Mutating a nanobody against an HNH endonuclease

Target sequence: MARPSGPKTRNSGQWSESKFNSFIRNQLRGATRKWGPISQVKKEANISRGNYKCAGCGEIVPPTIKVGRKRMNNVFVDHIEPIVDPKVGFTSFDDYIDRMFCEKDNLQLLCGPCHDVKSMQERQTAKERRQGEKDGS

Starting nanobody (VHH) sequence: QVQLVESGGGLVQSGDSLRLSCTASGRIFRRLNFGWYRQAPGKRRELVADIYNIGLTNYADSVKGRFTISRDNTKDTVYLQMNSLKPEDTAVYYCNAERVALREQYWGKGTQVTVSS

Here is the predicted structure of the unmutated complex.
Amino acid sequence: MARPSGPKTRNSGQWSESKFNSFIRNQLRGATRKWGPISQVKKEANISRGNYKCAGCGEIVPPTIKVGRKRMNNVFVDHIEPIVDPKVGFTSFDDYIDRMFCEKDNLQLLCGPCHDVKSMQERQTAKERRQGEKDGS
Amino acid sequence: QVQLVESGGGLVQSGDSLRLSCTASGRIFRRLNFGWYRQAPGKRRELVADIYNIGLTNYADSVKGRFTISRDNTKDTVYLQMNSLKPEDTAVYYCNAERVALREQYWGKGTQVTVSS
């Protein structure tokens, strides 16, 4: 199951340290919407109106696609080396911030399918890491 | 900035296999897309296979089913497994790396592959 959250010493006794850290990390993720290199990479991937080049497969894709009855975003600016290294996990806010607010060299535009492939690979690596930690490795 | 070192070339007979390796220096291997190109005497350099940082691969029609490109992020190395070699595969094979966001390209010095009939 999930790891114990620990004593609730934050937010007037409402939050554990783990919950507090998650809250802060989520706020930082929100700030990436204003991070210039992310906007620059998306703009540079835009070949023409409605046509983006995916760095993961090389195909020209539309910015949205219809999935069932919904229209979904189909272009994602991806951290090539992810914000949290799945082999290691969260280490420090300094490292988290440095990885999150990286320069263009660590950013790429991916279409939905390629973004899903990369995300699945990262989740699997993180799952294997956490399993090793439980087993004492 | 990035140094690429190819190895594994040589002289072989038609039908043989070879495995080329390309090792990249530096800590940015994961930020690179790779390709193998080849150039026969008197011909243009042509793409043989490429591999993206997420693992997606593409092949020239002339090598599909015979050649396999792969990458090992733990060894900072890209491989080209070449099976069922033919005399027309004779060429200098070059490793190419591209930094995705910067569009900088790097080239190895090449490795000779010669396939005798």
């Amino acid at each position: 199951m999930a790891r114990p959250s620990g004593p609730k010493t934050r937010n007037s006794g409402q939050w554990s340290e783990s919950k507090f850290n998650s809250f802060i990390r989520n706020q930082l993720r929100g700030a990436t919407r204003k991070w210039g290199p992310i906007s620059q990479v998306k703009k540079e991937a835009n070949i023409s109106r409605g046509n983006y080049k995916c760095a993961g497969c090389g195909e020209i894709v539309p910015p949205t696609i219809k999935v069932g009855r919904k229209r979904m975003n189909n272009v994602f600016v991806d951290h090539i080396e992810p914000i949290v290294d799945p082999k290691v996990g969260f280490t420090s806010f300094d490292d988290y911030i440095d990885r999150m607010f990286c320069e263009k060299d660590n950013l790429q535009l991916l279409c939905g399918p390629c973004h899903d492939v990369k995300s699945m690979q990262e989740r699997q690596t993180a799952k294997e890491r956490r399993q090793g930690e439980k087993d004492g490795s | 900035q990035v140094q690429l070192v190819e190895s594994g070339g040589g002289l072989v007979q038609s039908g043989d296999s070879l495995r080329l390796s390309c090792t990249a220096s530096g800590r940015i291997f994961r930020r690179l897309n790779f390709g193998w190109y080849r150039q026969a005497p008197g011909k243009r350099r042509e793409l043989v296979a490429d591999i993206y940082n997420i693992g997606l691969t593409n092949y020239a029609d002339s090598v599909k089913g015979r050649f396999t490109i792969s990458r090992d992020n733990t060894k900072d190395t890209v491989y080209l497994q070449m099976n069922s070699l033919k005399p027309e595969d004779t060429a200098v094979y070059y490793c190419n790396a591209e930094r995705v966001a910067l569009r900088e390209q790097y080239w190895g010095k090449g490795t000779q592959v010669t396939v005798s009939s």

The site combines target loops around Ala55 to Gly58, Ile80 to Glu81 and Lys104 to Asn106 with nearby strand and helix residues. Numbering runs sequentially along each chain, without an antibody scheme. All structures and outcomes here are computed predictions, and none comes from an assay.

At the start, the nanobody's CDR1 reaches the target's acidic Glu81 and Asp105. CDR2 covers the target's Ala55 to Gly58 stretch and extends to Gln108 and the helix carrying Cys114, Lys118 and Gln121, while CDR3 sits by target Lys104 and Asp105. Every mutation is in the nanobody, and each variant is compared with the working design, meaning the best one so far.

1. Val100Ile and Arg103Gln change CDR3, where the valine grazes target Ala55 and Gln108 and the arginine only brushes Glu44. Predicted affinity is essentially unchanged. Ile100 rests against target Ile80, Gln103 finds no steady partner, and nanobody Asn33 and Tyr52 gain hydrogen bonds to the backbone of target Ala55 and Cys57, respectively. The mutations may each matter little or may cancel out, and neither is kept.

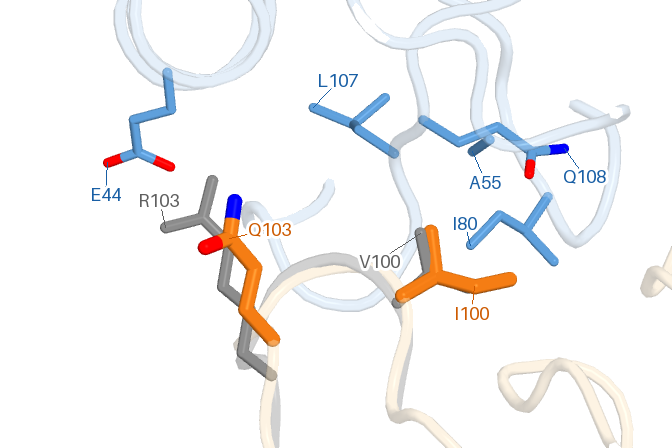
Val100Ile and Arg103Gln near target Glu44, Ala55, Ile80 and Gln108, with old side chains in gray, new ones in orange and target residues in blue. Throughout, dashed lines are the polar contacts of just the one model drawn; only those that persist from model to model count as bonds in the text.

2. Tyr52Phe removes the hydroxyl from a CDR2 ring lying across target Ala55, Gly56, Cys57 and Gly58. This is predicted to strengthen binding. Phe52 still covers Gly56 to Gly58, and nanobody Asn33 now hydrogen bonds to the backbone of target Ala55. Glycines leave the backbone exposed for a flat ring to lie on, and the hydroxyl may have cost more to bury than it gave back. Phe52 joins the working design.

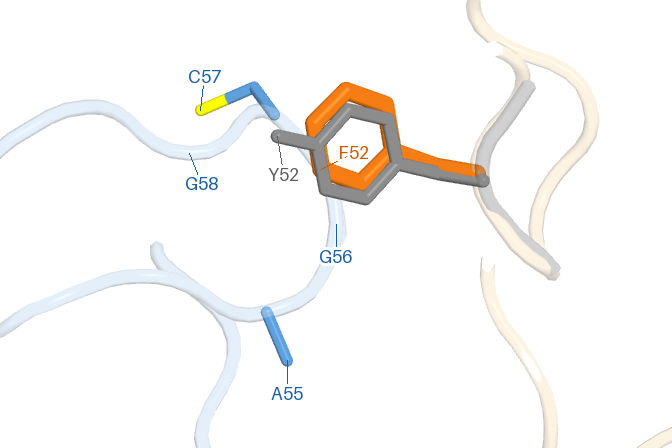
Tyr52Phe beside target Ala55, Gly56, Cys57 and Gly58.

3. Phe52Tyr restores the hydroxyl over target Gly56 to Gly58, while Arg99Lys replaces a CDR3 arginine that forms a salt bridge with target Asp105. Predicted affinity falls. Tyr52 covers the same residues and nanobody Val100 gains contact with target Ile80, but Lys99 has no lasting partner. Lysine's shorter reach could explain the missing salt bridge. However, tyrosine already compares unfavorably with phenylalanine, so the cost of Lys99 is unclear. Both mutations are dropped.

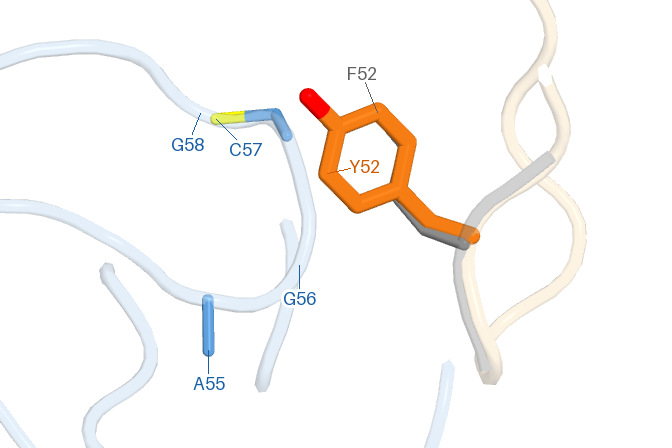
Phe52Tyr against the target's Ala55 to Gly58 stretch.

4. Asn53Gly strips away a CDR2 side chain that hydrogen bonds to target Gln108. The predicted effect is strongly negative. Gly53 makes no steady contact with the target. Losing the bond is the likely cause, perhaps compounded by glycine loosening the loop, so Asn53 stays.

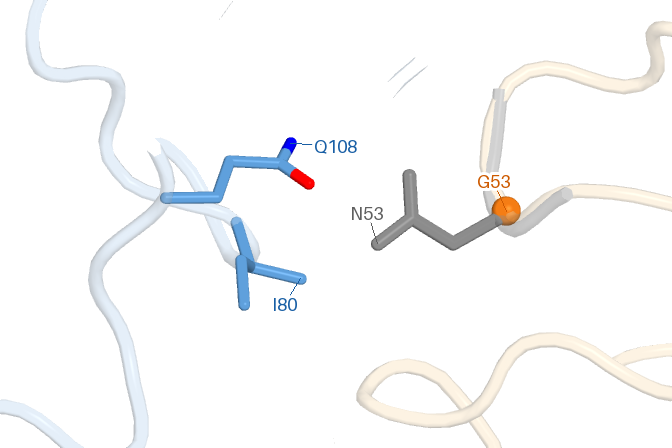
Asn53Gly near target Ile80 and Gln108.

5. Ala101Ser adds a hydroxyl to a small CDR3 residue resting against target Asp105. Here predicted affinity rises. Ser101 hydrogen bonds to the backbone of target Leu107, suggesting that serine satisfies a polar group while adding very little bulk. It is carried forward alongside Phe52.

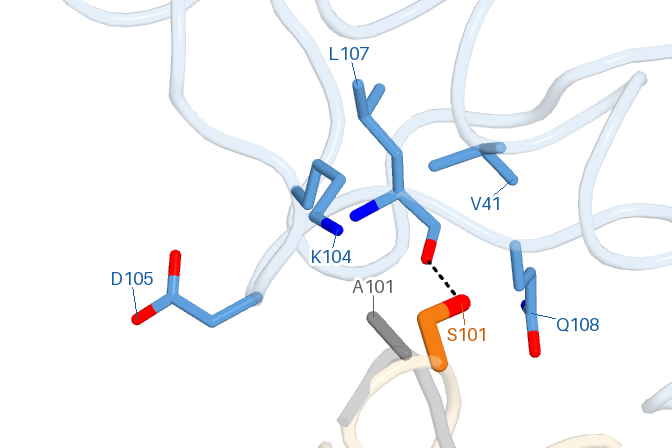
Ala101Ser among target Val41, Lys104, Asp105, Leu107 and Gln108.

6. Phe52Leu exchanges the ring covering target Gly56 to Gly58 for a branched aliphatic side chain. It is predicted to weaken binding sharply. Leu52 reaches only Gly56, and nanobody Asn33 and Arg103 lose their hydrogen bonds to the backbone of target Ala55 and Glu44. Nanobody Ile54 picks up target Leu110, but Arg103 ends up near the like-charged target Lys53. Hydrophobicity alone appears insufficient without the ring's flat face, and Phe52 is retained.

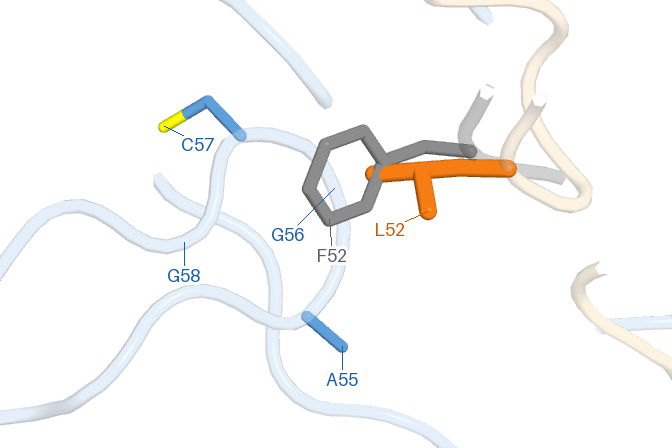
Phe52Leu over target Ala55, Gly56, Cys57 and Gly58.

7. Arg31Pro is paired with Asn53Phe. The CDR1 arginine lies against target Ile80 and Asn106 and forms salt bridges with Glu81 and Asp105, while the asparagine bonds to Gln108. Predicted affinity drops steeply. The variant cannot be placed on the target with confidence, so there are no new contacts to interpret. Proline restricts the backbone and phenylalanine puts bulk where a polar bond was, so either or both could be responsible. Neither is adopted.

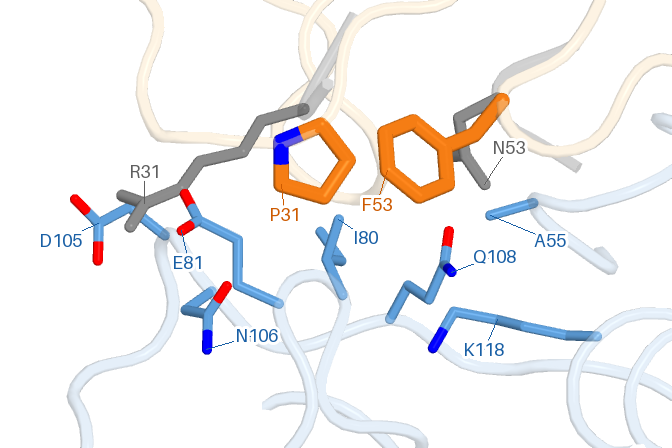
Arg31Pro and Asn53Phe laid onto the earlier design's pose, near target Ile80, Glu81, Asp105, Asn106 and Gln108.

8. Phe52Trp enlarges the ring that sits on target Gly56 to Gly58. The predicted effect is negative. Trp52 also reaches Ala55, yet nanobody Arg31 loses target Ile80, and the backbone hydrogen bonds from Asn33 to target Ala55 and from Arg103 to target Glu44 disappear. The larger ring probably nudges neighboring residues out of position, and the working design keeps phenylalanine.

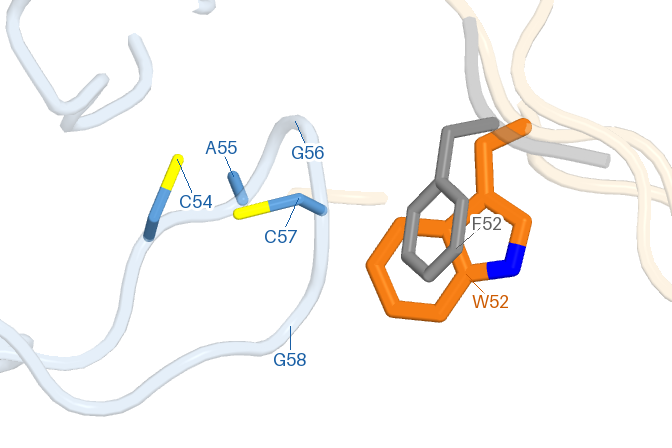
Phe52Trp alongside the target's Cys54 to Gly58 stretch.

9. Arg30Thr shortens a CDR1 residue that has only glancing contact with target Ile80 and Pro82. Predicted binding stays about level. Thr30 does hydrogen bond to target Glu81, but an exposed bond competes with water and may merely offset removing a positive charge near that acid. Arg30 remains.

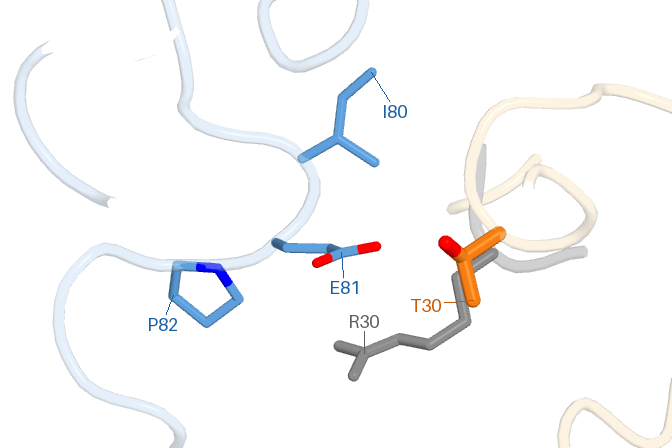
Arg30Thr next to target Ile80, Glu81 and Pro82.

10. Arg31Asn puts a short, neutral amide in place of the arginine that touches target Ile80 and Asn106 and pairs with Glu81 and Asp105. The mutation is predicted to weaken binding. Asn31 keeps Ile80 and hydrogen bonds to the backbone of Asp105, while nanobody Arg30 settles against target Glu81. The salt bridges and the Asn106 contact are gone, so asparagine seems too short to span this patch. It is set aside.

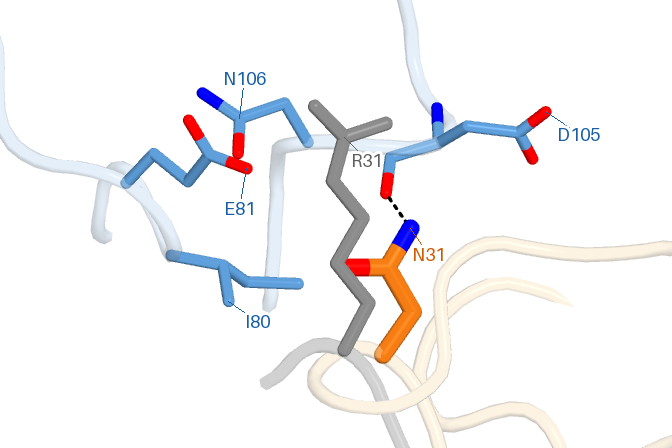
Arg31Asn facing target Ile80, Glu81, Asp105 and Asn106.

11. Ser101Met swaps the serine bonded to the backbone of target Leu107 for a long, nonpolar side chain. Predicted affinity goes down. Met101 contacts target Ala45 and Gln108 but gives up that bond, and nanobody Asn33 and Arg103 lose their backbone partners too. The extra bulk may shift the nanobody enough to outweigh the new packing. Serine stays.

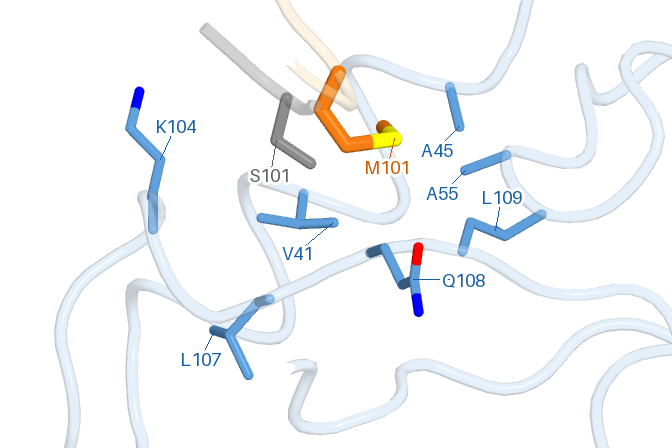
Ser101Met among target Val41, Ala45, Lys104, Leu107 and Gln108.

12. Arg103Thr shortens the CDR3 arginine, which now hydrogen bonds to the backbone of target Glu44. The predicted effect on binding is negative. Thr103 has no consistent target contact, and the bond from nanobody Asn33 to target Ala55 is also lost. Threonine probably lacks the reach. Glutamine was tolerated in variant 1, but it came with another mutation, at a stage when the arginine hardly engaged Glu44. Arg103 is kept.

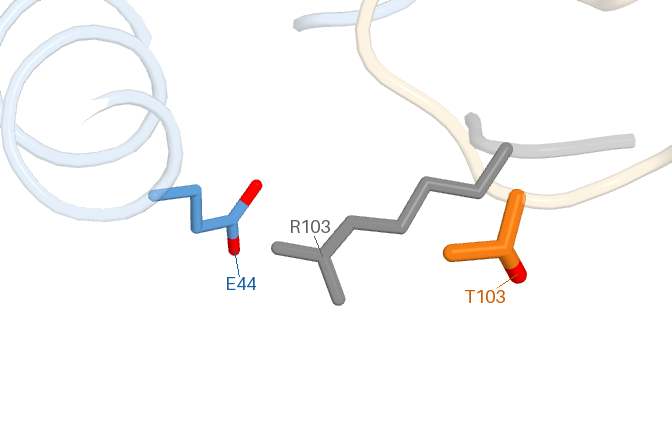
Arg103Thr near target Glu44.

13. Asn53Gln and Ile54Thr alter adjacent CDR2 residues. The asparagine bonds to target Gln108, while the isoleucine nestles against target Gly56, Cys114 and Lys118 and makes a backbone hydrogen bond with Gln121. Together they are predicted to weaken binding greatly. No reliable pose emerges. A longer amide could misalign the Gln108 bond and threonine offers less nonpolar surface, but their effects cannot be separated. Both are discarded.

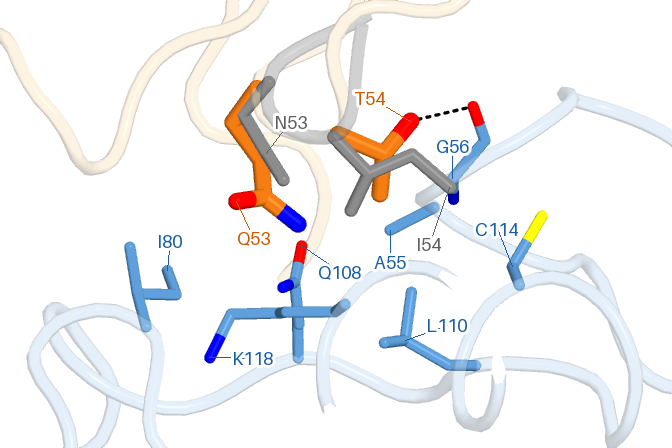
Asn53Gln and Ile54Thr near target Gly56, Gln108, Cys114 and Lys118.

14. Ile54Asp, on its own, places a negative charge where isoleucine meets target Gly56, Cys114 and Lys118. Predicted affinity falls a long way. Again the binding pose is uncertain. Although the lysine might look like a partner for aspartate, much of its side chain is hydrocarbon, and this spot likely calls for nonpolar packing. Ile54 remains in place.

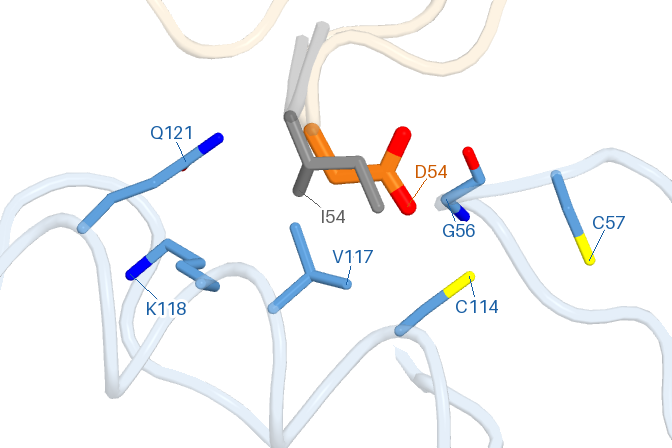
Ile54Asp laid onto the earlier design's pose, near target Gly56, Cys114, Val117, Lys118 and Gln121.

15. Arg31Tyr replaces the arginine spanning target Ile80, Glu81, Asp105 and Asn106, and Leu102Ile reshapes a CDR3 residue that leans on target Asp105. The pair is predicted to strengthen binding. Tyr31 lies against that whole patch and hydrogen bonds to Glu81, whereas Ile102 only skims target Glu44 and Lys104. Nanobody Arg30 gains contact with target Glu81, and Glu98 forms a salt bridge with target Lys53. Ser101 trades its bond to target Leu107 for contacts with Lys104 and Asp105. A broad ring with a polar tip plausibly suits this mixed surface, though the gain cannot be assigned to either mutation alone. Both enter the working design.

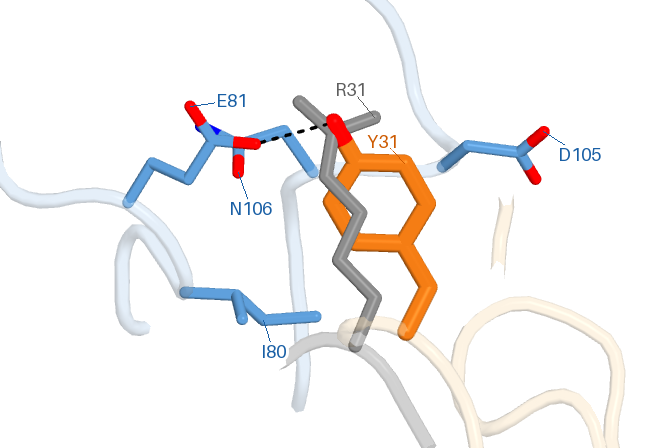
Arg31Tyr against target Ile80, Glu81, Asp105 and Asn106.

16. Tyr31Arg and Ser101Ala restore the starting residues. The tyrosine covers target Ile80, Glu81, Asp105 and Asn106, and the serine touches Lys104 and hydrogen bonds to Asp105. Predicted affinity declines. Arg31 regains a salt bridge with Asp105 but misses Glu81, and Ala101 stays against Lys104 and Asp105 without the hydrogen bond. Nanobody Arg30 also loses target Glu81, and Arg103 loses Ile47. These lost contacts may explain the decline, though the share of each reversion is unknown. Tyr31 and Ser101 are retained.

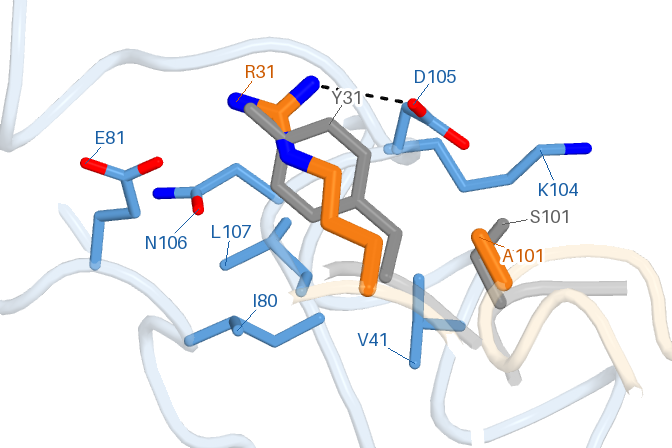
Tyr31Arg and Ser101Ala near target Ile80, Glu81 and Lys104 to Leu107.

The best design overall is variant 15, carrying Arg31Tyr, Tyr52Phe, Ala101Ser and Leu102Ile. It is predicted to bind far more strongly than the starting nanobody, and its interface is modelled with confidence.

Final sequence: QVQLVESGGGLVQSGDSLRLSCTASGRIFRYLNFGWYRQAPGKRRELVADIFNIGLTNYADSVKGRFTISRDNTKDTVYLQMNSLKPEDTAVYYCNAERVSIREQYWGKGTQVTVSS

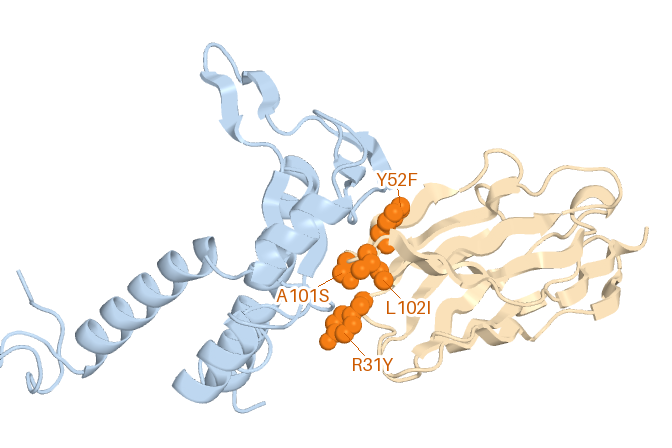
The final complex, with the target in pale blue, the nanobody in pale orange and side chains that differ from the start as orange spheres.

For this target, the predictions favor a closely fitted CDR2: phenylalanine at 52 over target Gly56 to Gly58, asparagine at 53 bonding to target Gln108, and nonpolar isoleucine at 54 against target Cys114 and Lys118. In CDR1 they favor a large side chain at 31 that spans target Ile80, Glu81, Asp105 and Asn106 and can bond to the acids. Tyrosine does so in the best design, with the caveat that it arrives together with Ile102.

In CDR3 the predictions favor a small hydrogen-bonding residue at 101 and a long arginine at 103 reaching the backbone of target Glu44. Around these, the final model pairs nanobody Arg30, Glu98 and Arg99 with target Glu81, Lys53 and Asp105, respectively, and bonds Asn33 to the backbone of target Ala55, though the worth of each is not established.

The predictions argue against leucine or an oversized ring at 52, glycine at 53, aspartate at 54, short side chains at 31 or 103, and bulk at 101. A new contact is not enough by itself, since Trp52 and Met101 both reach new target residues while hydrogen bonds elsewhere are lost and predicted affinity falls.